Side-chain preferences of an antibody Fv modelled against hydroxymyristoyl-ACP dehydratase

The target was hydroxymyristoyl-ACP dehydratase from Rhodanobacteraceae: MNPVHAFTIDAGHPAFAGHFPGHPIAPGVLLLQHVADALRAVAGERMTGVPEAKFIQPLLPGESASVTLAGGEGRWKFTVARGSDVLVRGSVTGSAA

The starting binder was an antibody Fv: VH: EVQLVQSGAEVKKPGSSVKVSCKASGYTFSDSAISWVRQAPGQGLEWMGVIYLLVYFTNYAQKFQGRVTITADESTSTAYMELSSLRSEDTAVYYCARLSTRTYLSLDYWGQGTLVTVSS VL: NFMLTQPHSVSESPGKTVTISCTRSSGSIGGNPVQWYQQRPGSAPTTVIYEWNKRPSGVPDRFSGSIDSSSNSASLTISGLKTEDEADYYCQSGNYFFGIAVFGGGTKLTVL

In silico complex, binder last:
């Protein structure tokens, strides 16, 4: 069973405030911050790079998503998903924190 | 005040590489992103790529994929752009620009530009 | 991906109004922020409009931005035209989620 790290981006998050009337979306890099948080929480590693990231679809305000990590020892594949809908997938590197 | 100060002009031979630096000051470098944009003589602006420092993520324009490398050194608050296998059509002014922390797409502060001349 | 198409040049007399267009070839103009940059000869670009219609501090209100979803285009409008407005103007958009940027080809504004 792969580790899962759940998160929500609150609708009041600064990435949404004033960012585009009628088009409230988060930039894909904000989802990568949550991958970094997940790597620290489930593996005790600091994210040091993102060799690959495929951005598929955005997360909307107030929605919940999860990060799934697979791998170890500084090399990880990740998936960010909203339920069964994949938002971002790729790989990251890390080092012991 | 935010400043981006770039390295000086360079003259290069075809087939070589160039590495331009962009030193940032007046803000928290690690919370930002830096884009690189070039402009050939008499031509328009051309986006080359971006580095997001908070997450160590880079993204490149398809045209430059495989030839450009964008890096940063947080200890010196300096971003770098390296372009390899230079050709005469790479002669241009190269700009670094900060991605706005509020809009994530707008380039709100620009470096002064670095002229790179590729000649035989 | 997509292109942003601008007229190569526009001209108008001092005191008049000029509009520079920026047409997006695919994807919605309203779905990704549009910026406008002014570039005088020998200088780095500076922002005159961001997020379709917002002005940075210090940019006069005679500069305005708008979009038209039916033509999938953005426009920069400069009213009360001054000789110092003579410059090259670039629109820029991209994909906010993917973090990529695309520039228009640029428009030379001549003030006659």
């Amino acid at each position: 069973m792969n580790p899962v790290h759940a998160f929500t981006i609150d609708a009041g998050h600064p990435a949404f405030a004033g960012h585009f009337p009628g088009h409230p979306i988060a930039p894909g890099v904000l989802l990568l911050q949550h991958v970094a948080d997940a790597l620290r929480a489930v593996a005790g590693e600091r994210m040091t790079g993102v060799p690959e990231a495929k951005f598929i679809q955005p997360l909307l305000p107030g929605e919940s998503a999860s990060v799934t990590l697979a791998g170890g020892e500084g090399r990880w594949k990740f998936t960010v998903a909203r339920g069964s809908d994949v938002l971002v997938r790729g790989s990251v590197t890390g080092s012991a924190a | 005040e935010v400043q981006l100060v770039q390295s000086g002009a360079e003259v290069k031979k075809p087939g070589s590489s160039v590495k331009v630096s962009c030193k940032a000051s007046g803000y928290t470098f690690s919370d930002s992103a830096i884009s690189w944009v070039r402009q050939a003589p008499g031509q328009g602006l051309e986006w080359m790529g971006v580095i997001y420092l908070l997450v160590y993520f880079t993204n490149y324009a398809q045209k430059f994929q495989g030839r450009v490398t964008i890096t940063a050194d947080e200890s010196t608050s300096t971003a770098y752009m390296e372009l390899s296998s230079l050709r005469s059509e790479d002669t241009a002014v190269y700009y670094c620009a900060r991605l706005s922390t509020r809009t994530y797409l707008s380039l709100d502060y620009w470096g002064q530009g670095t002229l790179v001349t590729v000649s035989s | 991906n997509f292109m942003l198409t601008q007229p190569h040049s526009v001209s108008e007399s001092p005191g008049k109004t000029v509009t520079i267009s920026c047409t997006r070839s695919s994807g919605s103009i309203g779905g990704n922020p549009v910026q406008w940059y002014q570039q005088r000869p020998g200088s780095a670009p500076t922002t005159v409009i961001y997020e379709w219609n917002k002005r940075p501090s210090g940019v006069p209100d005679r500069f305005s931005g708008s979009i038209d979803s039916s033509s999938n285009s953005a426009s920069l409008t400069i009213s009360g035209l001054k000789t110092e407005d003579e410059a090259d103007y670039y629109c820029q958009s991209g994909n906010y989620f993917f973090g990529i940027a695309v520039f228009g080809g640029g428009t030379k504004l001549t003030v006659l």

Binder residues are marked HC (heavy chain) or LC (light chain), unmarked residues belong to the target, and numbering is sequential along each chain. All structures and binding outcomes described here were computed, and none was measured.

The site comprised a helix (G28 to Q33), the loops preceding it, and neighbouring strands and loops between M47 and P58. Initially, CDR-H2 lay against both helix and strands, HC Y104 met P27, LC W52 met F20, and CDR-L3 reached from I25 across to F55 and P58. Each step tested a mutation against the baseline, the best design up to that point.

1. HC L54T replaced a CDR-H2 leucine that rested against Q33. The predicted effect was a tighter hold on the target, and the variant became the baseline. Threonine only grazed Q33, while HC Y56 gained a backbone hydrogen bond with V50. A smaller, polar residue may have been a better neighbour for the glutamine amide.

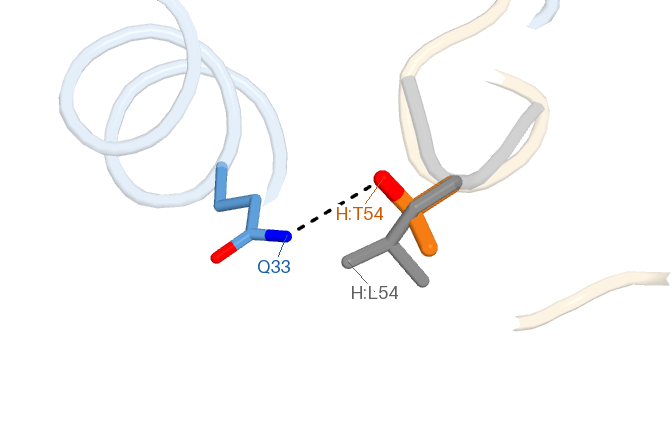
HC L54T beside Q33, with the old side chain in gray, the new one in orange and the target residue in blue. Here and below, any dashes link polar atoms that lie close in one sampled model; the text follows the consensus of the predictions, so the two can differ.

2. LC G31H added a side chain at a CDR-L1 glycine with no persistent target contact. The binder was modelled as an essentially unchanged partner, and the baseline stood. Histidine reached H23, but this peripheral contact apparently added little.

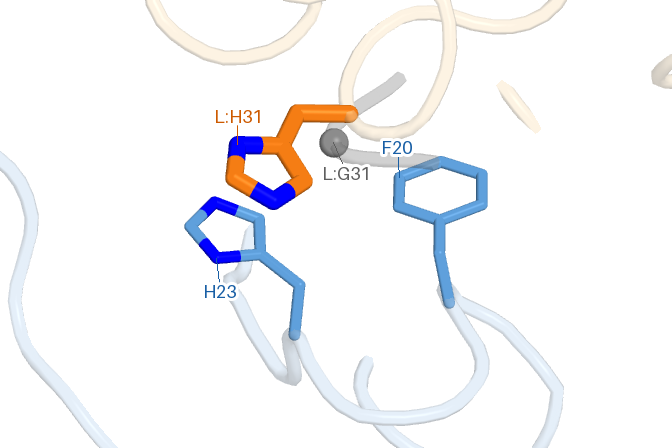
LC G31H with target F20 and H23.

3. LC Y96M removed a CDR-L3 tyrosine that hydrogen-bonded to H19 and the A15 backbone and lay against F20, I25, A26 and P27. Predicted affinity rose, and the mutation was carried forward. Methionine touched H19 and P27 and formed a backbone hydrogen bond with G28, while LC W52 gained contact with G18 and LC F97 with V88. Its flexibility may have let the loop settle against the start of the helix.

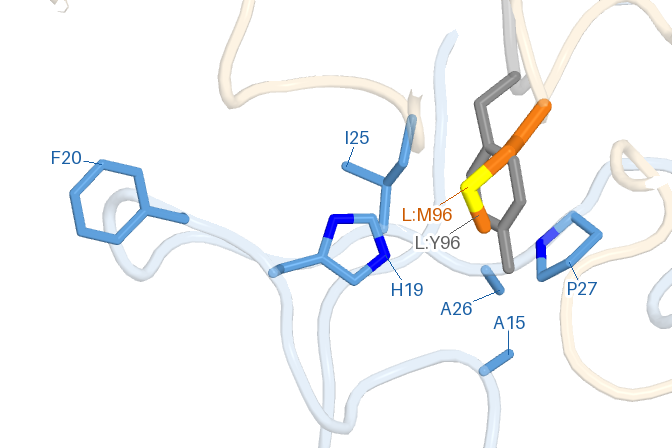
LC Y96M among target A15, H19, F20, I25, A26 and P27.

4. HC F57V shortened a CDR-H2 phenylalanine nestled among L32, V50, A53 and F55. Computed binding deteriorated sharply, and phenylalanine was retained. Valine still met L32 and V50 but fell short of A53 and F55, probably leaving this hydrophobic patch underfilled.

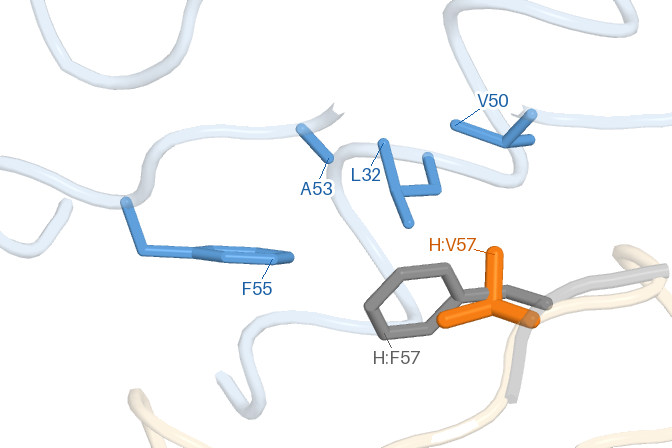
HC F57V with target L32, V50, A53 and F55.

5. HC Y104T replaced the CDR-H3 tyrosine that covered P27, V29 and L30 and hydrogen-bonded to Q33. Given this mutation, the Fv was expected to bind worse, so it was set aside. Threonine made no lasting contact, presumably being too short to reach the helix.

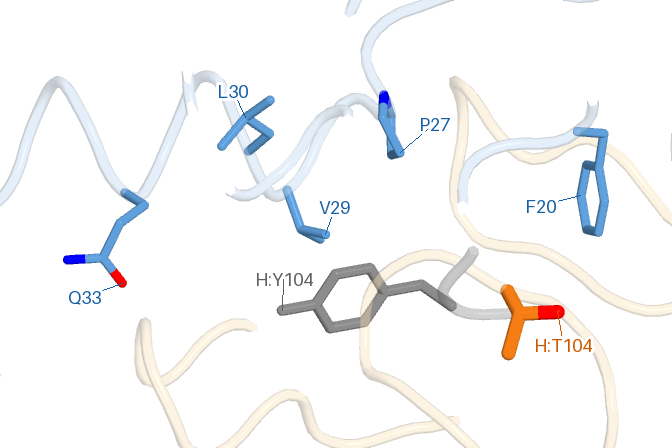
HC Y104T with target F20, P27, V29, L30 and Q33.

6. HC Y56Q exchanged a CDR-H2 tyrosine lying on M47 and T48. The modelled hold was neither tighter nor looser, and tyrosine stayed. Glutamine kept T48, lost M47 and made the backbone hydrogen bond with V50, which the current baseline lacked. These changes may have offset one another.

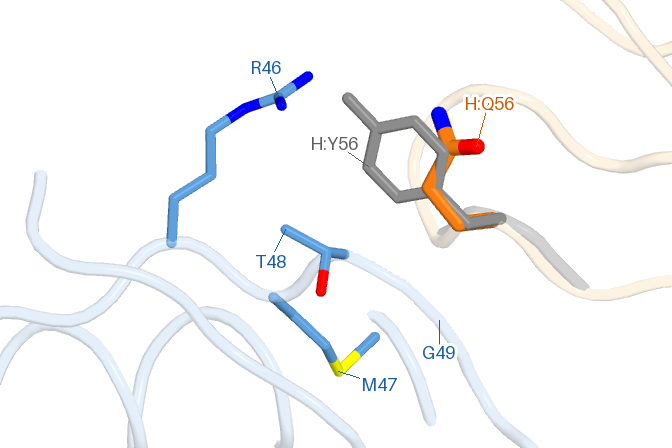
HC Y56Q beside target R46, M47, T48 and G49.

7. HC Y56V put a small branched residue in place of the same tyrosine over M47 and T48. The target was predicted to find this an equivalent partner, and the baseline was kept. Valine touched T48 and G49 and also bonded to V50 through the backbone, suggesting that a ring was not essential here.

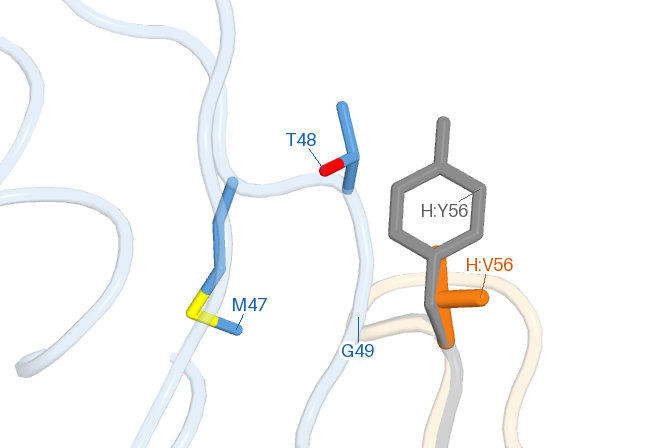
HC Y56V beside target M47, T48 and G49.

8. LC P33M altered a CDR-L1 proline that did not consistently touch the target. Computed affinity fell, and proline remained. Methionine merely brushed P14, A15 and A17. LC M96 gained A15, but both it and LC W52 lost H19. Proline may have maintained a loop shape that positioned these neighbours.

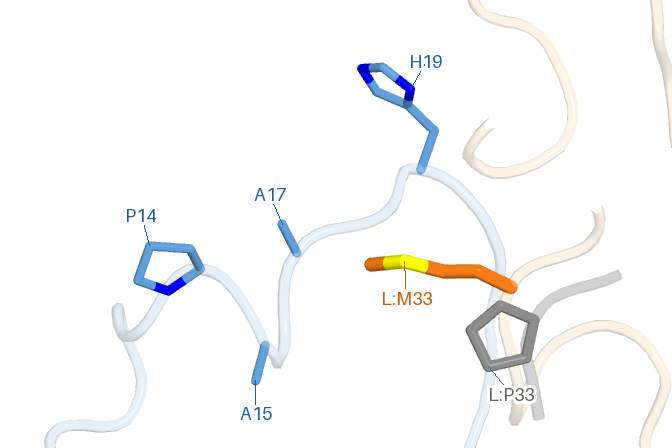
LC P33M near target P14, A15, A17 and H19.

9. HC Y56W enlarged the aromatic residue resting on M47 and T48. Predicted binding improved, and tryptophan entered the baseline. It lay on T48 and made the V50 backbone bond, while HC R102 gained contact with P14. Glutamine and valine had formed the same bond without benefit, so the broad indole surface may have mattered, although the contacts did not establish this.

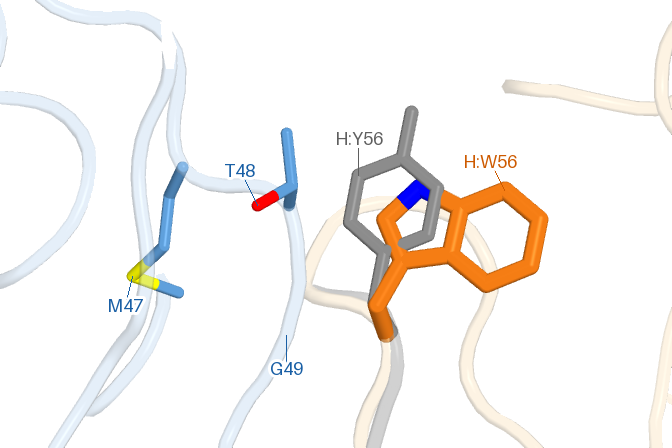
HC Y56W beside target M47, T48 and G49.

10. LC M96H replaced the methionine, which now touched P27 and bonded to the G28 backbone. With histidine the Fv was expected to bind less well, and methionine was kept. Both interactions survived, and histidine added contact with I25 and a hydrogen bond to its backbone. The contacts therefore did not explain the loss, though burying a rigid polar ring may have been costly.

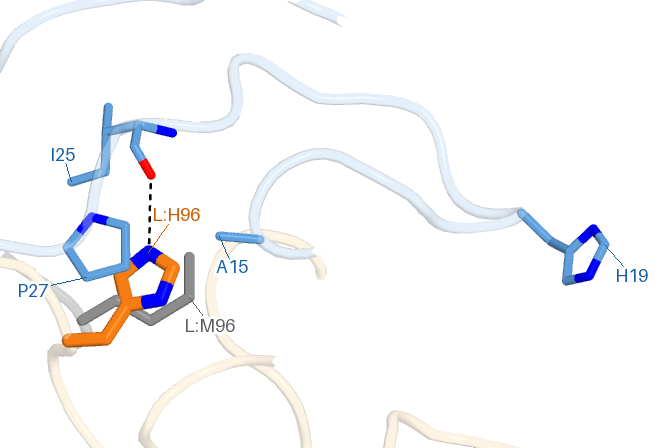
LC M96H with target A15, H19, I25 and P27.

11. LC F98H changed a CDR-L3 phenylalanine that leaned on F55. The computed hold was about the same, and the mutation was not adopted. Histidine only skimmed F55, suggesting that close contact from this position contributed little.

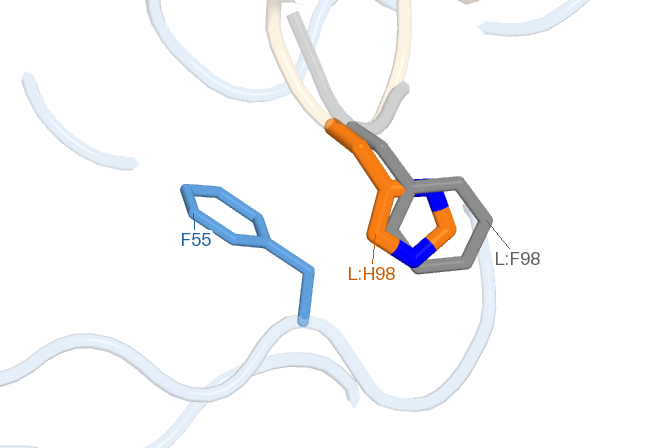
LC F98H next to target F55.

12. LC M96Y restored the original tyrosine in place of the methionine at P27 and G28. This made the binder a looser partner in the prediction, so methionine stayed. Tyrosine recovered its hydrogen bonds to A15 and H19 but lacked the G28 backbone bond. Elsewhere, HC T54 lost a hydrogen bond to Q33, and HC R102 parted from P14 and A15. Consistent with step 3, the bulky ring seemed to gain local contacts at the expense of overall fit.

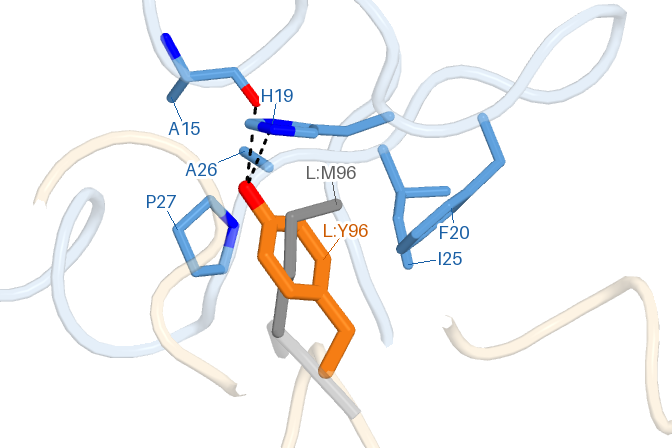
LC M96Y among target A15, H19, F20, I25, A26 and P27.

13. HC F57Y added a hydroxyl to the ring seated against L32, V50, A53 and F55. Modelled affinity held steady, and the baseline was unchanged. Tyrosine preserved these contacts, which, set against valine, suggested that the reach of the ring was what mattered.

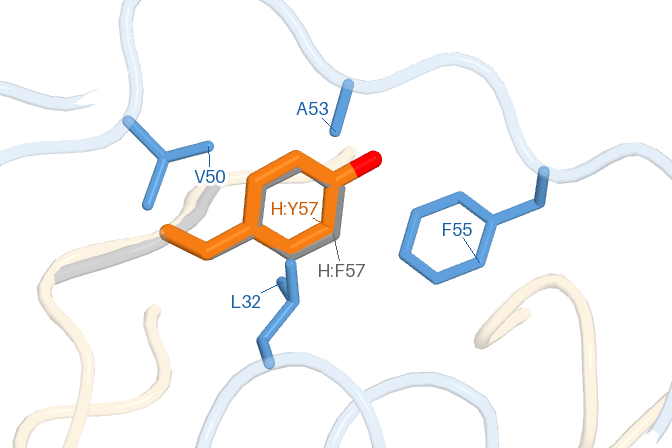
HC F57Y with target L32, V50, A53 and F55.

14. HC Y104P substituted proline for the tyrosine spanning P27, V29, L30 and Q33. Predicted binding deteriorated, and tyrosine was retained. Proline touched only P27, and HC R102 lost its backbone bond with A15. As with threonine, losing contact with the helix was the likely cause.

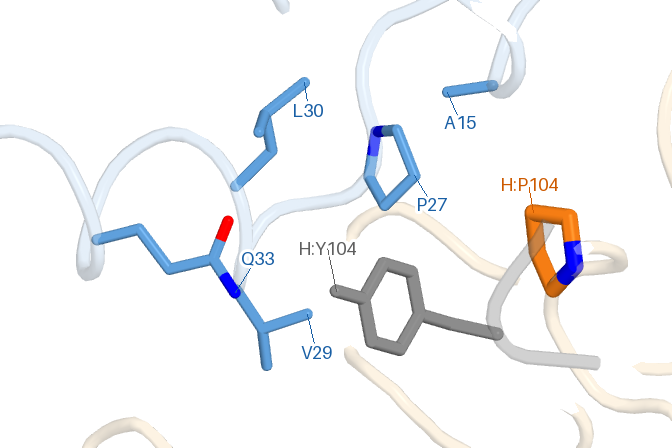
HC Y104P with target A15, P27, V29, L30 and Q33.

15. LC N32L replaced a CDR-L1 asparagine that had no stable target contact. The resulting Fv was expected to bind far worse and was discarded. It could not be placed reliably on the target, so its contacts offered no explanation. Asparagine may have supported the loop through internal hydrogen bonds that leucine could not make.

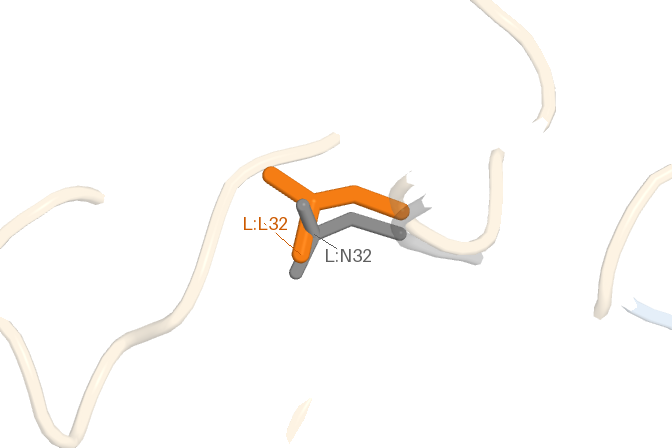
LC N32L, with the variant superposed on the baseline pose and no target residue near enough to draw.

16. LC F97N removed a CDR-L3 phenylalanine that contacted G28, F55, I56, Q57, P58 and V88 and shared a backbone hydrogen bond with G28. The predicted hold loosened, and phenylalanine stayed. Asparagine kept only F55 and P58, and HC R102 and HC Y104 also lost interactions. New LC contacts at P21 and G22 suggested a shifted pose that did not compensate for the missing ring.

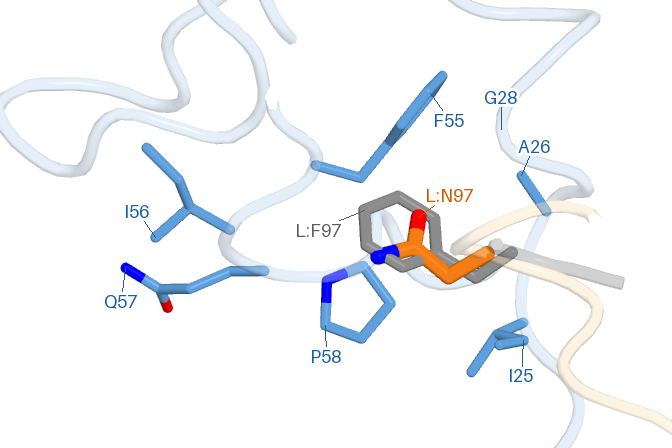
LC F97N with target G28, F55, I56, Q57 and P58.

17. HC R102I exchanged a CDR-H3 arginine that touched P14 and bonded to A15 backbone to backbone. The binder was computed to be a comparable partner, and arginine remained. Isoleucine kept P14, while the A15 bond and the contact of HC Y104 with L30 disappeared. Neither these nor the positive charge appeared essential.

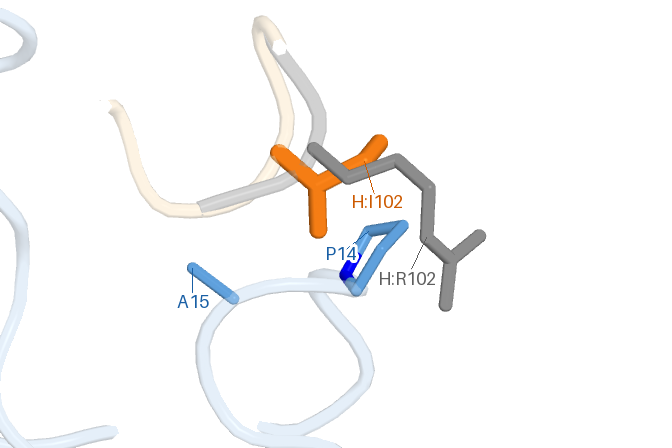
HC R102I beside target P14 and A15.

18. HC V55I lengthened a CDR-H2 valine set against L32, Q33 and M47. Predicted affinity stayed level, and valine was kept. Isoleucine maintained those contacts and added V29, suggesting room for an extra methyl group but little reward for it.

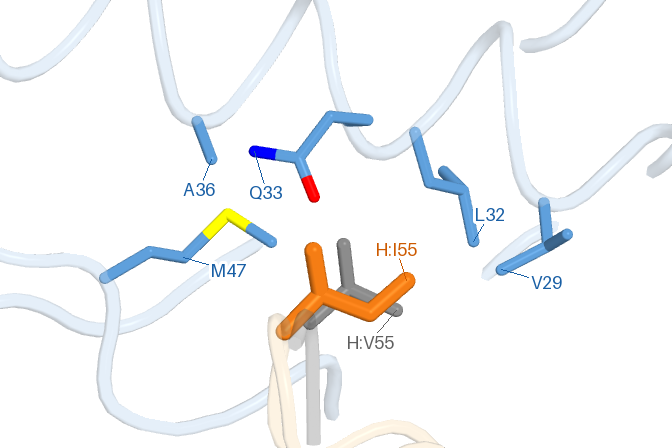
HC V55I with target V29, L32, Q33, A36 and M47.

The best design was that of step 9, which combined HC L54T/Y56W with LC Y96M and was predicted to bind far better than the starting Fv.

Its sequence was: VH: EVQLVQSGAEVKKPGSSVKVSCKASGYTFSDSAISWVRQAPGQGLEWMGVIYLTVWFTNYAQKFQGRVTITADESTSTAYMELSSLRSEDTAVYYCARLSTRTYLSLDYWGQGTLVTVSS VL: NFMLTQPHSVSESPGKTVTISCTRSSGSIGGNPVQWYQQRPGSAPTTVIYEWNKRPSGVPDRFSGSIDSSSNSASLTISGLKTEDEADYYCQSGNMFFGIAVFGGGTKLTVL

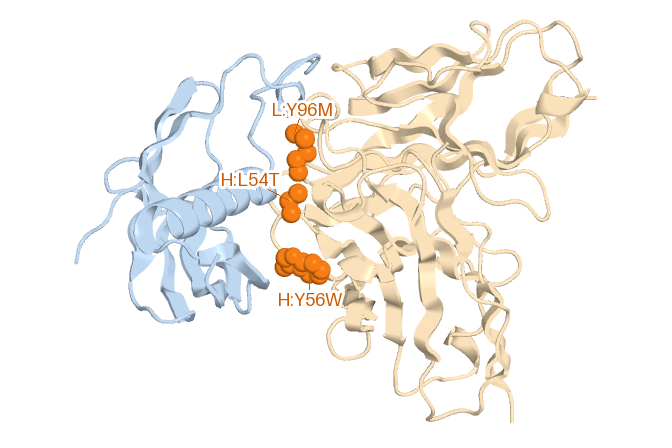
The final complex, with the target in pale blue, the binder in pale orange and the side chains of HC L54T/Y56W and LC Y96M as orange spheres.

Overall, the predictions favoured an interface carried by aromatic residues: phenylalanine or tyrosine at HC 57 against L32, V50, A53 and F55, tyrosine at HC 104 along P27 and the helix, and phenylalanine at LC 97 between G28 and F55 to P58. Around these, they preferred a small polar threonine at HC 54 beside Q33, tryptophan at HC 56 over T48, and flexible methionine at LC 96 near P27 and G28. HC 55, HC 102, LC 31 and LC 98 each tolerated the one alternative tried. The predictions argued against shrinking the aromatic anchors, placing histidine or tyrosine at LC 96, and introducing larger hydrophobic residues at LC N32 or LC P33, which mattered despite lacking steady contact with the target.